# Shaping a Minibinder for tRNA(Ile)-Lysidine Synthase

Our target is tRNA(Ile)-lysidine synthase from Actinomycetota, an enzyme that modifies the anticodon of an isoleucine tRNA. The site we are looking at combines largely hydrophobic helical surfaces with a glycine-rich loop and several arginines.

Target sequence: MTGPHPAVAATRTAVREALDGHEFGSRVWVACSGGPDSLALAAAASWVGRKQGYVVGAIIVDHGLAPDSAQIAQRAEAQVRKAGIAIVHIERVTVGREGGLEAAARRARYEAIEARVDAVGGPSPVILTGHTMDDQAETVLLALARGSGARALSGIPARRGRIIRPFLSLRRSTTLAACEAQGLEPWMDPMNEPDSGPRRSALRGIVMPALVEVLGPGVVPGLARSAALLQADADELERQARVAMSSPSASADDWRCDMLAALPDAIRSRMLKMLAENKGAGPLTAAHVAALDALVTQYKGQGAVSLPGGFEARREYGRLIIGRPLDTSRRPRRPGASPSDPSDPGSTQ

Starting binder: GSSAEEALNQAKDDGFSDEFIRMLLRFLAKMKKKRLAGMSDAEAIAEFLKFLAKLRRYMTRKRRRLGVPSPDEPDAGSPAQAAQDDADLAPYM

Folding the sequences together gives this model.
């Protein structure tokens, strides 16, 4: 008998390379929806774990969004066990009341997965997700539709924290073929896919097929390559922002507005976002960053800017101050100084 | 921040997505004619990527005019670039 089907081999190679350097006995978790990408991932991870000495488990998230969601989760468990994974957890989450907020549902899913990973424990746990090159192309197109900058256009990162995405170099056709070759029966309902939402479902169901039909299948890797190039640019800009935050003339809690104004626009905007989010005020929207930027570069005495999480930002004596309103309301006034006139720029504390 | 302010910003972002999709579909309709006339896969993909770059700059300028800035501060291009982009995009509007 010769080696495995080429698609099976490709999925195994992708997982092995993504886990290169992980220690013997490390815990590897597969985030599984029961769809073809995640099942192909479960099977590949099971095989690699047996060869490299990893302890492999799967976490299935039951979103509760369909009347038969529990049955769908149980079917996914059966397929994951058929793929060779014995340690399987089903986590039920309650998606937000609006139901249409893709970002909130995604956060709830990842929080449930992370919580289960922490609860089980074990050495050096990582989480694998089955995102593909096709998902990358879709993500890039959605970011373009929003007029997003380099970070959003760079798409889905291969790694973030302990989350690893081994299949970003593979087409969805490869994961489907790997499932078929191994006798796995994935759930093919698009509503069961991770990160689903009305906008992404229309993109996947209407726009992507039209792109491939008209432009040819090379458009998918073309978009993915564009994302990779932009990721390098975004990484460098974030590195420069972090270097600016480490300047000896800056403090973690107080930032001189004249110093911030002297930074290039792209560096300043990233730094402002990082400063707020480091305080716990994130995630910030574009409007939040623009309002912070206006306090620094276009100050006309305007009052505090509201930020998420009950935080605010204000300018006092030429310094940008980010904190909760109670914390910022307790600052003593400088002796002999009038209260800052909101229209007077450049006051120092 | 208020949940109302956040909802409004999301709705504006979704509106740009609708316009993007509409312009994209018009681009594809015109490209289909060029493909029938013999344009290669490589040429079609190159034209598409150029179109996306112009559309991104256009959407950036529109977001700035409407007061909905991007957190990544994308390059909107020079005024000369903007005029050329608008001319190039007119058939898809």
């Amino acid at each position: 008998m010769t080696g495995p089907h080429p698609a099976v081999a490709a999925t195994r190679t992708a997982v092995r390379e993504a886990l290169d350097g992980h220690e013997f006995g490390s815990r590897v978790w597969v985030a599984c929806s029961g769809g073809p990408d995640s099942l192909a991932l479960a099977a590949a991870a099971s095989w690699v774990g047996r060869k490299q000495g990893y302890v492999v488990g799967a976490i299935i998230v039951d979103h509760g969004l369909a009347p038969d969601s529990a049955q769908i989760a149980q079917r996914a468990e059966a397929q994951v066990r058929k793929a060779g994974i014995a340690i399987v957890h089903i986590e039920r989450v309650t998606v937000g009341r609006e139901g249409g907020l893709e970002a909130a549902a995604r956060r709830a899913r990842y929080e449930a997965i992370e919580a289960r990973v922490d609860a089980v424990g074990g050495p050096s746990p990582v989480i694998l997700t089955g995102h593909t090159m096709d998902d990358q192309a879709e993500t890039v197109l959605l970011a373009l539709a929003r007029g997003s900058g380099a970070r959003a256009l760079s798409g889905i990162p291969a790694r973030r924290g302990r989350i690893i995405r081994p299949f970003l170099s593979l087409r969805r056709s490869t994961t489907l073929a790997a499932c078929e070759a191994q006798g796995l029966e994935p759930w093919m309902d698009p509503m069961n896919e991770p990160d689903s939402g009305p906008r992404r479902s229309a993109l996947r169901g209407i726009v992507m097929p039209a792109l491939v039909e008209v432009l040819g299948p090379g458009v998918v890797p073309g978009l993915a390559r564009s994302a990779a190039l932009l990721q390098a640019d975004a990484d460098e800009l974030e590195r420069q922002a972090r270097v600016a935050m480490s300047s000896p003339s800056a403090s973690a809690d107080d930032w001189r507005c004249d110093m911030l104004a002297a930074l290039p626009d792209a560096i300043r905007s990233r730094m402002l976002k990082m400063l707020a989010e480091n305080k716990g005020a994130g995630p910030l929207t574009a409007a939040h960053v623009a309002a912070l930027d206006a306090l620094v570069t276009q100050y006309k005495g305007q009052g505090a800017v509201s930020l998420p999480g009950g935080f605010e930002a204000r300018r006092e004596y030429g310094r940008l101050i980010i904190g909760r309103p109670l914390d910022t309301s307790r600052r003593p006034r400088r002796p002999g100084a009038s209260p800052s006139d909101p229209s007077d720029p450049g006051s120092t504390q | 921040g208020s949940s109302a302010e956040e909802a409004l910003n999301q709705a504006k972002d979704d509106g740009f997505s609708d316009e993007f999709i509409r312009m994209l579909l018009r681009f594809l309709a015109k490209m289909k004619k060029k493909r029938l006339a013999g344009m290669s896969d490589a040429e079609a993909i190159a034209e598409f990527l150029k179109f996306l770059a112009k559309l991104r700059r256009y959407m950036t300028r529109k977001r700035r005019r409407l007061g909905v800035p991007s957190p990544d501060e994308p390059d909107a291009g020079s005024p000369a670039q903007a005029a050329q982009d608008d001319a190039d995009l007119a058939p898809y509007m």

All the structures and outcomes here come from computation, not measurement. The binder has 93 residues, so whenever we meet a residue numbered above 100, it belongs to the target. At the start, the binder meets the site with its first two helices and the loop that follows them. We compare each candidate with the parent, meaning the best design so far.

## 1. Position 1

We begin with aspartate in place of Gly1, which is predicted to be harmless. The glycine, at the binder's tip, only grazes target His288, and the aspartate finds no lasting partner. With nothing gained, we keep the starting design.

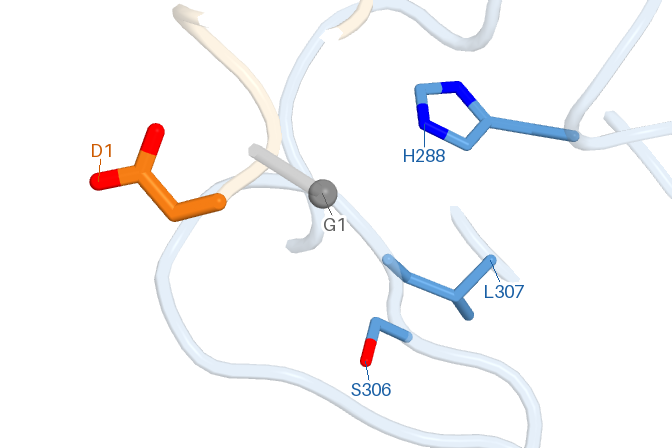
Aspartate (orange) in place of Gly1 (gray), with target His288, Ser306 and Leu307 in blue. The close-ups each come from a single predicted structure, whose polar contacts are dashed; the discussion ignores those that don't recur across predictions.

## 2. Position 17

With valine in place of Ser17, predicted binding is stronger. In helix 1, the serine rests against target Arg199 alone. Valine keeps that contact and adds Leu142, Ala145 and Arg146, probably because its methyl groups suit the nonpolar side chains and arginine stems there. Binder Lys32 also gains a salt bridge to Glu213. This candidate becomes the parent.

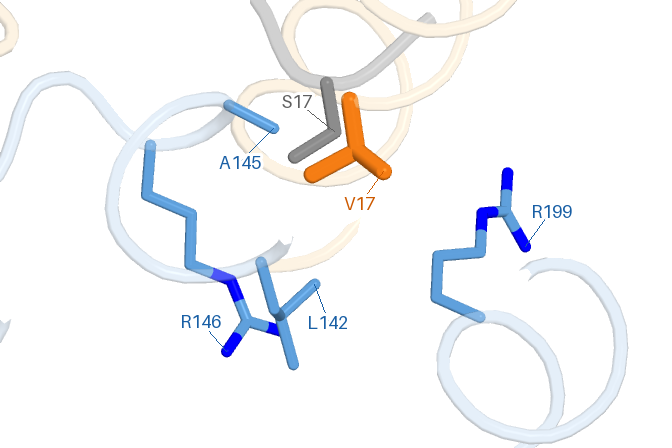
Valine in place of Ser17, with target Leu142, Ala145, Arg146 and Arg199.

## 3. Position 52

Tryptophan in place of Leu52 is far inferior by the score. The leucine extends from helix 2 to target Leu141 and Leu144; with tryptophan, the model cannot place the binder reliably. Both side chains are hydrophobic, so the likely trouble is a ring too large for the space. Leucine stays.

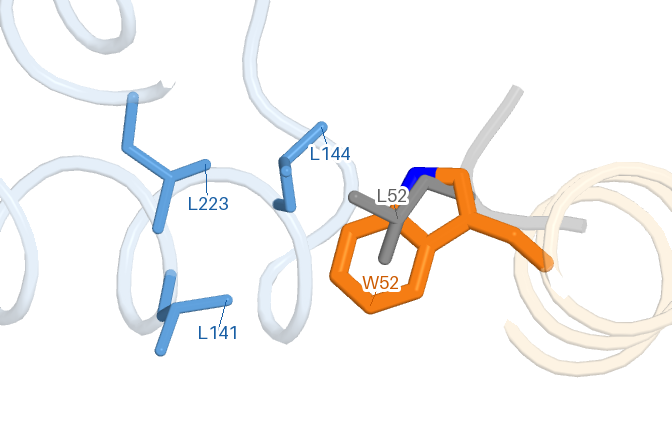
Tryptophan in place of Leu52, with target Leu141, Leu144 and Leu223.

## 4. Positions 28 and 35

Now take glutamate in place of Leu28 and asparagine in place of Arg35. This candidate is much less likely to bind, by the model. In the parent's first helix, Leu28 nestles among target Ala210, Leu211, Val214 and Leu215, while Arg35 hydrogen-bonds to the backbone of Val214.

The candidate has no dependable arrangement on the target. Burying a charge is probably costly, and asparagine may be too short to make the bond, but we cannot separate the two effects. We keep neither replacement.

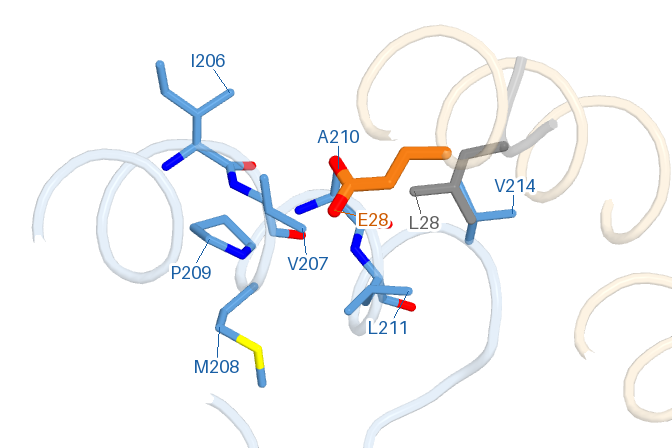
Glutamate in place of Leu28, overlaid on the parent's pose, with target residues including Ala210, Leu211 and Val214.

## 5. Position 48

Arginine in place of Phe48 is predicted to be very harmful. The phenylalanine in helix 2 lies against target Leu211, Leu215, Val219 and Leu223, and with arginine no convincing complex emerges. Presumably this oily patch offers nothing to compensate a charged group for losing its water. The parent stands.

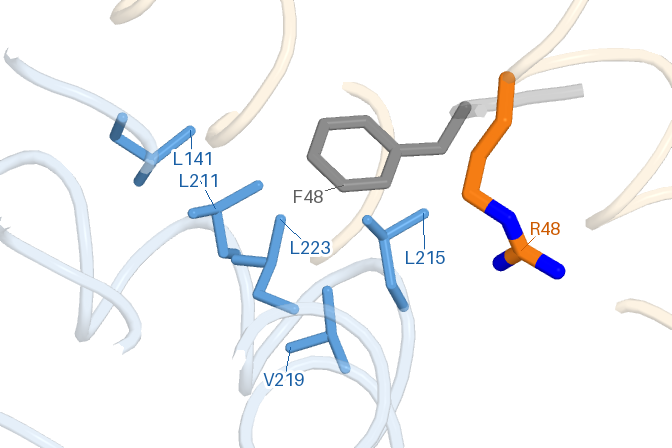
Arginine in place of Phe48, overlaid on the parent's pose, with target Leu141, Leu211, Leu215, Val219 and Leu223.

## 6. Position 56

Histidine in place of Arg56 is superior by the score. From helix 2, the arginine touches target Leu144 and Leu153. Histidine keeps Leu144, meets Gly147 and hydrogen-bonds to the backbone of Ser148, suggesting that a compact polar ring fits this loop well. Nearby, binder Met59 picks up Ala145, and Thr60 bonds to the backbone of Gly147. We carry the histidine forward.

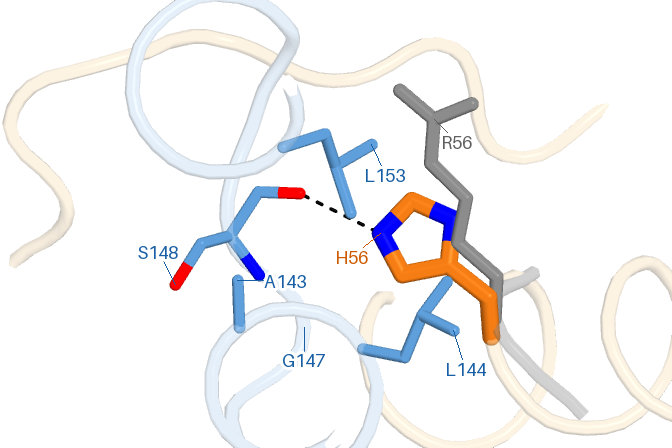
Histidine in place of Arg56, with the parent overlaid on the new pose, beside target Ala143, Leu144, Gly147, Ser148 and Leu153.

## 7. Positions 31 and 44

With valine in place of Met31 and phenylalanine in place of Ala44, predicted binding is much weaker. Yet position 31, in helix 1, still touches target Val214, and position 44, in helix 2, goes from brushing Leu215 to resting on it. The contacts do not explain the loss. Valine's modest helix preference or crowding by the ring might contribute. Both replacements are dropped.

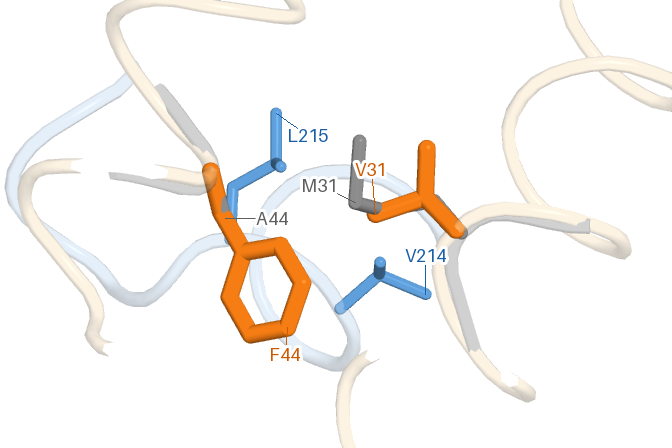
Valine in place of Met31 and phenylalanine in place of Ala44, with the parent overlaid, beside target Val214 and Leu215.

## 8. Position 49

Phenylalanine in place of Leu49 is predicted to be helpful. The leucine in helix 2 has no consistent contact, whereas the ring reaches target Gly222 and Leu223. Glycine's lack of a side chain plausibly leaves room for it.

The binder also shifts: Ile45 gains Leu215, His56 gains Leu153 and Pro71 gains Arg146, while Met59, Asp72 and Pro74 lose contacts. This is our new parent.

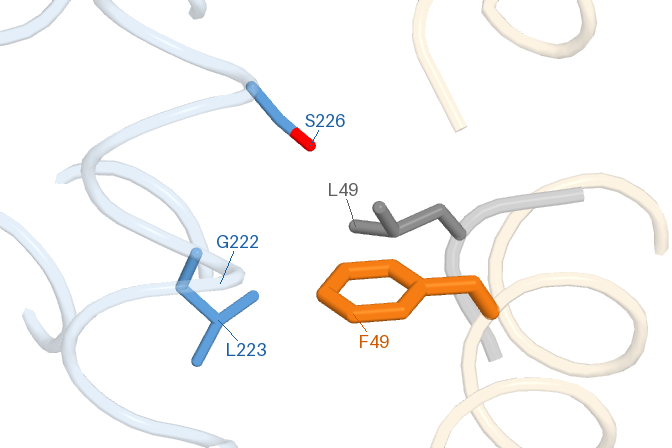
Phenylalanine in place of Leu49, with target Gly222, Leu223 and Ser226.

## 9. Position 73

Isoleucine in place of Glu73 leaves predicted binding about the same. This loop position trades a salt bridge with target Arg106 for a nonpolar contact with Val289 as the binder resettles. The gains and losses may simply cancel, and we retain glutamate.

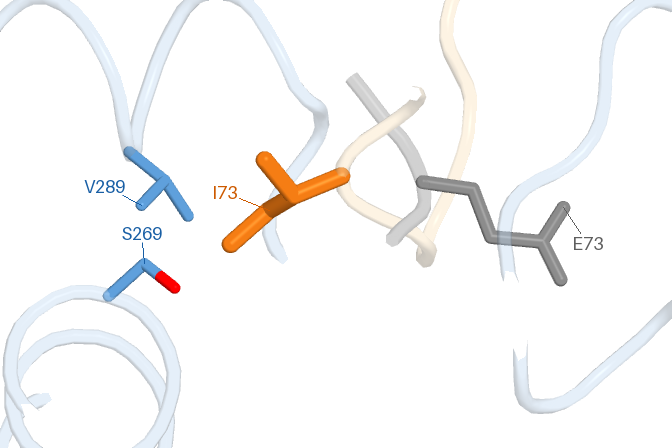
Isoleucine in place of Glu73, with the parent overlaid, beside target Ser269 and Val289.

## 10. Position 92

Phenylalanine in place of Tyr92 is level with the parent by the score. The tyrosine, in helix 3, touches target Leu229 and Leu230 and makes hydrogen bonds with Ser226 and Asp233. Phenylalanine holds none of these, and the binder shifts, forming contacts elsewhere. Either those compensate, or the tyrosine contributes less than it appears to. The parent is unchanged.

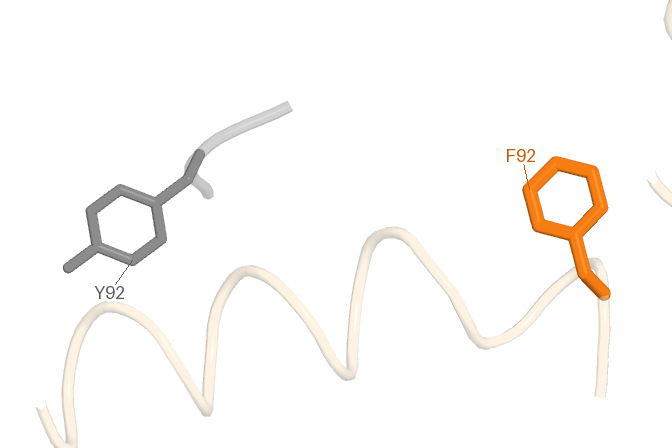
Phenylalanine in place of Tyr92, with the parent overlaid and no target residue near enough to draw.

## 11. Position 17

Isoleucine in place of Val17 makes a candidate about as likely to bind, by the model. Despite a shift in pose, it meets the same target residues: Leu142, Ala145, Arg146 and Arg199. The extra carbon seems tolerated but unnecessary, so valine stays.

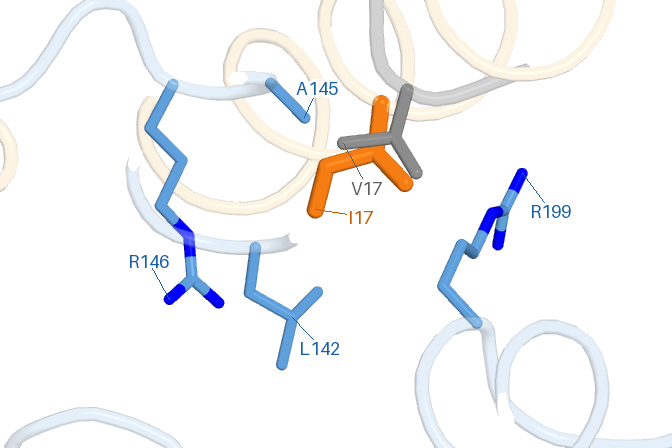
Isoleucine in place of Val17, with target Leu142, Ala145, Arg146 and Arg199.

## 12. Positions 75 and 76

Lysines in place of both Asp75 and Ala76 are predicted to be harmless. The original loop residues only skim the target around Arg106, and neither lysine finds a steady partner. The binder moves and Ile45 loses Leu215, but the added positive charge appears to matter little. We stay with the parent.

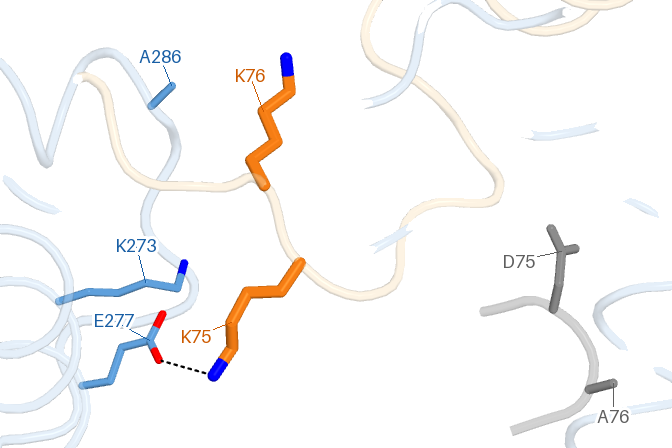
Lysines in place of Asp75 and Ala76, with the parent overlaid, beside target Lys273, Glu277 and Ala286.

## 13. Position 76

With tryptophan in place of Ala76, predicted binding is essentially unchanged. Alanine grazes target Arg106 and Arg165, while tryptophan makes no persistent contact as the pose adjusts. A large ring presumably helps only when it has a surface to lie on. We leave it behind.

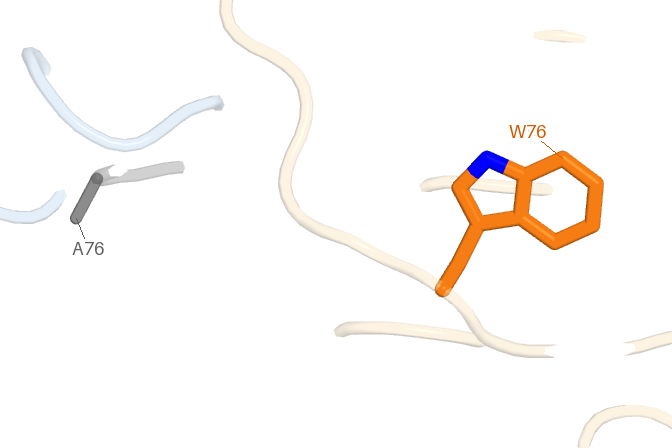
Tryptophan in place of Ala76, with the parent overlaid and no target residue within drawing range.

## 14. Positions 45 and 79

Lysine in place of Ile45, together with aspartate in place of Pro79, is comparable to the parent by the score. Isoleucine sits against target Leu215 and Gly218, which lysine merely brushes. In helix 3, aspartate gives up proline's faint contact with Arg151.

As the binder shifts, Leu25 gains Ile206 and Met59 gains Ala145, perhaps making up the difference. Neither replacement is carried forward.

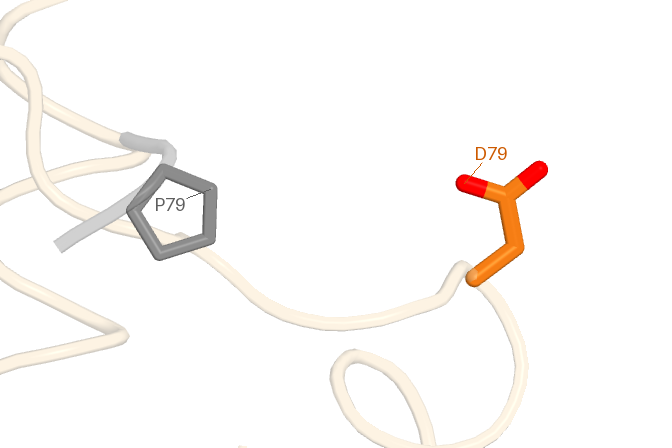
Aspartate in place of Pro79, with the parent overlaid and no target residue close enough to show.

## 15. Positions 16 and 70

Methionine in place of Phe16 and asparagine in place of Ser70 give a candidate more likely to bind, by the model. In helix 1, phenylalanine hardly reaches target Ala145, whereas methionine lies against Arg146. In the loop, serine has no stable partner, whereas asparagine hydrogen-bonds to the backbone of Gly147 and pairs its own backbone with that of Ala286.

The pose shifts, adding hydrogen bonds from binder Arg63 to Ser148 and from Asp72 to the backbone of Ala150, while His56, Pro71 and Asp85 lose contacts. Better anchoring at the target's loop may explain the gain, though we cannot credit either replacement alone. We keep both.

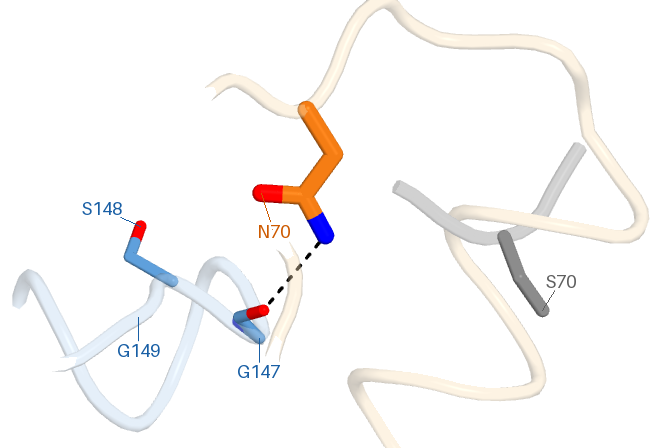
Asparagine in place of Ser70, with the parent overlaid, beside target Gly147, Ser148 and Gly149.

## What this target wants

Candidate 15 is the best overall, with far stronger predicted binding than the start and a confidently modelled interface. It carries the replacements Met16, Val17, Phe49, His56 and Asn70.

Final binder: GSSAEEALNQAKDDGMVDEFIRMLLRFLAKMKKKRLAGMSDAEAIAEFFKFLAKLHRYMTRKRRRLGVPNPDEPDAGSPAQAAQDDADLAPYM

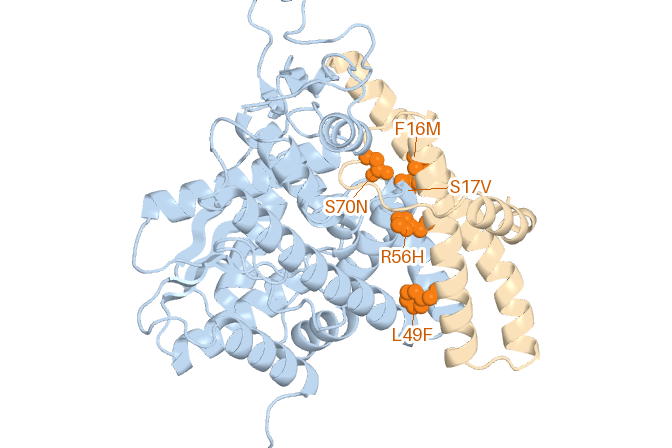
The final complex, with the target pale blue, the binder pale orange and side chains that differ from the start as orange spheres.

So what do the predictions favor? First, they favor a hydrophobic center, with binder Leu28, Phe48 and Leu52 against the target's helices. Valine or isoleucine at 17 and phenylalanine at 49 extend that surface.

Second, they favor polar partners around it. His56, Thr60, Arg63, Asn70 and Asp72 hydrogen-bond to the target's backbone from Arg146 to Arg151, although Asn70 is tested only alongside Met16. Arg35 bonds to the backbone of Val214. Salt bridges join Asp13 to Arg146, Asp14 and Asp18 to Arg199, and Lys32 to Glu213.

The replacements tried at 1, 45, 73, 75, 76, 79 and 92 make little predicted difference. What the predictions tell us to avoid is disturbing the center: arginine at 48, tryptophan at 52, glutamate at 28 paired with asparagine at 35, or valine at 31 paired with phenylalanine at 44.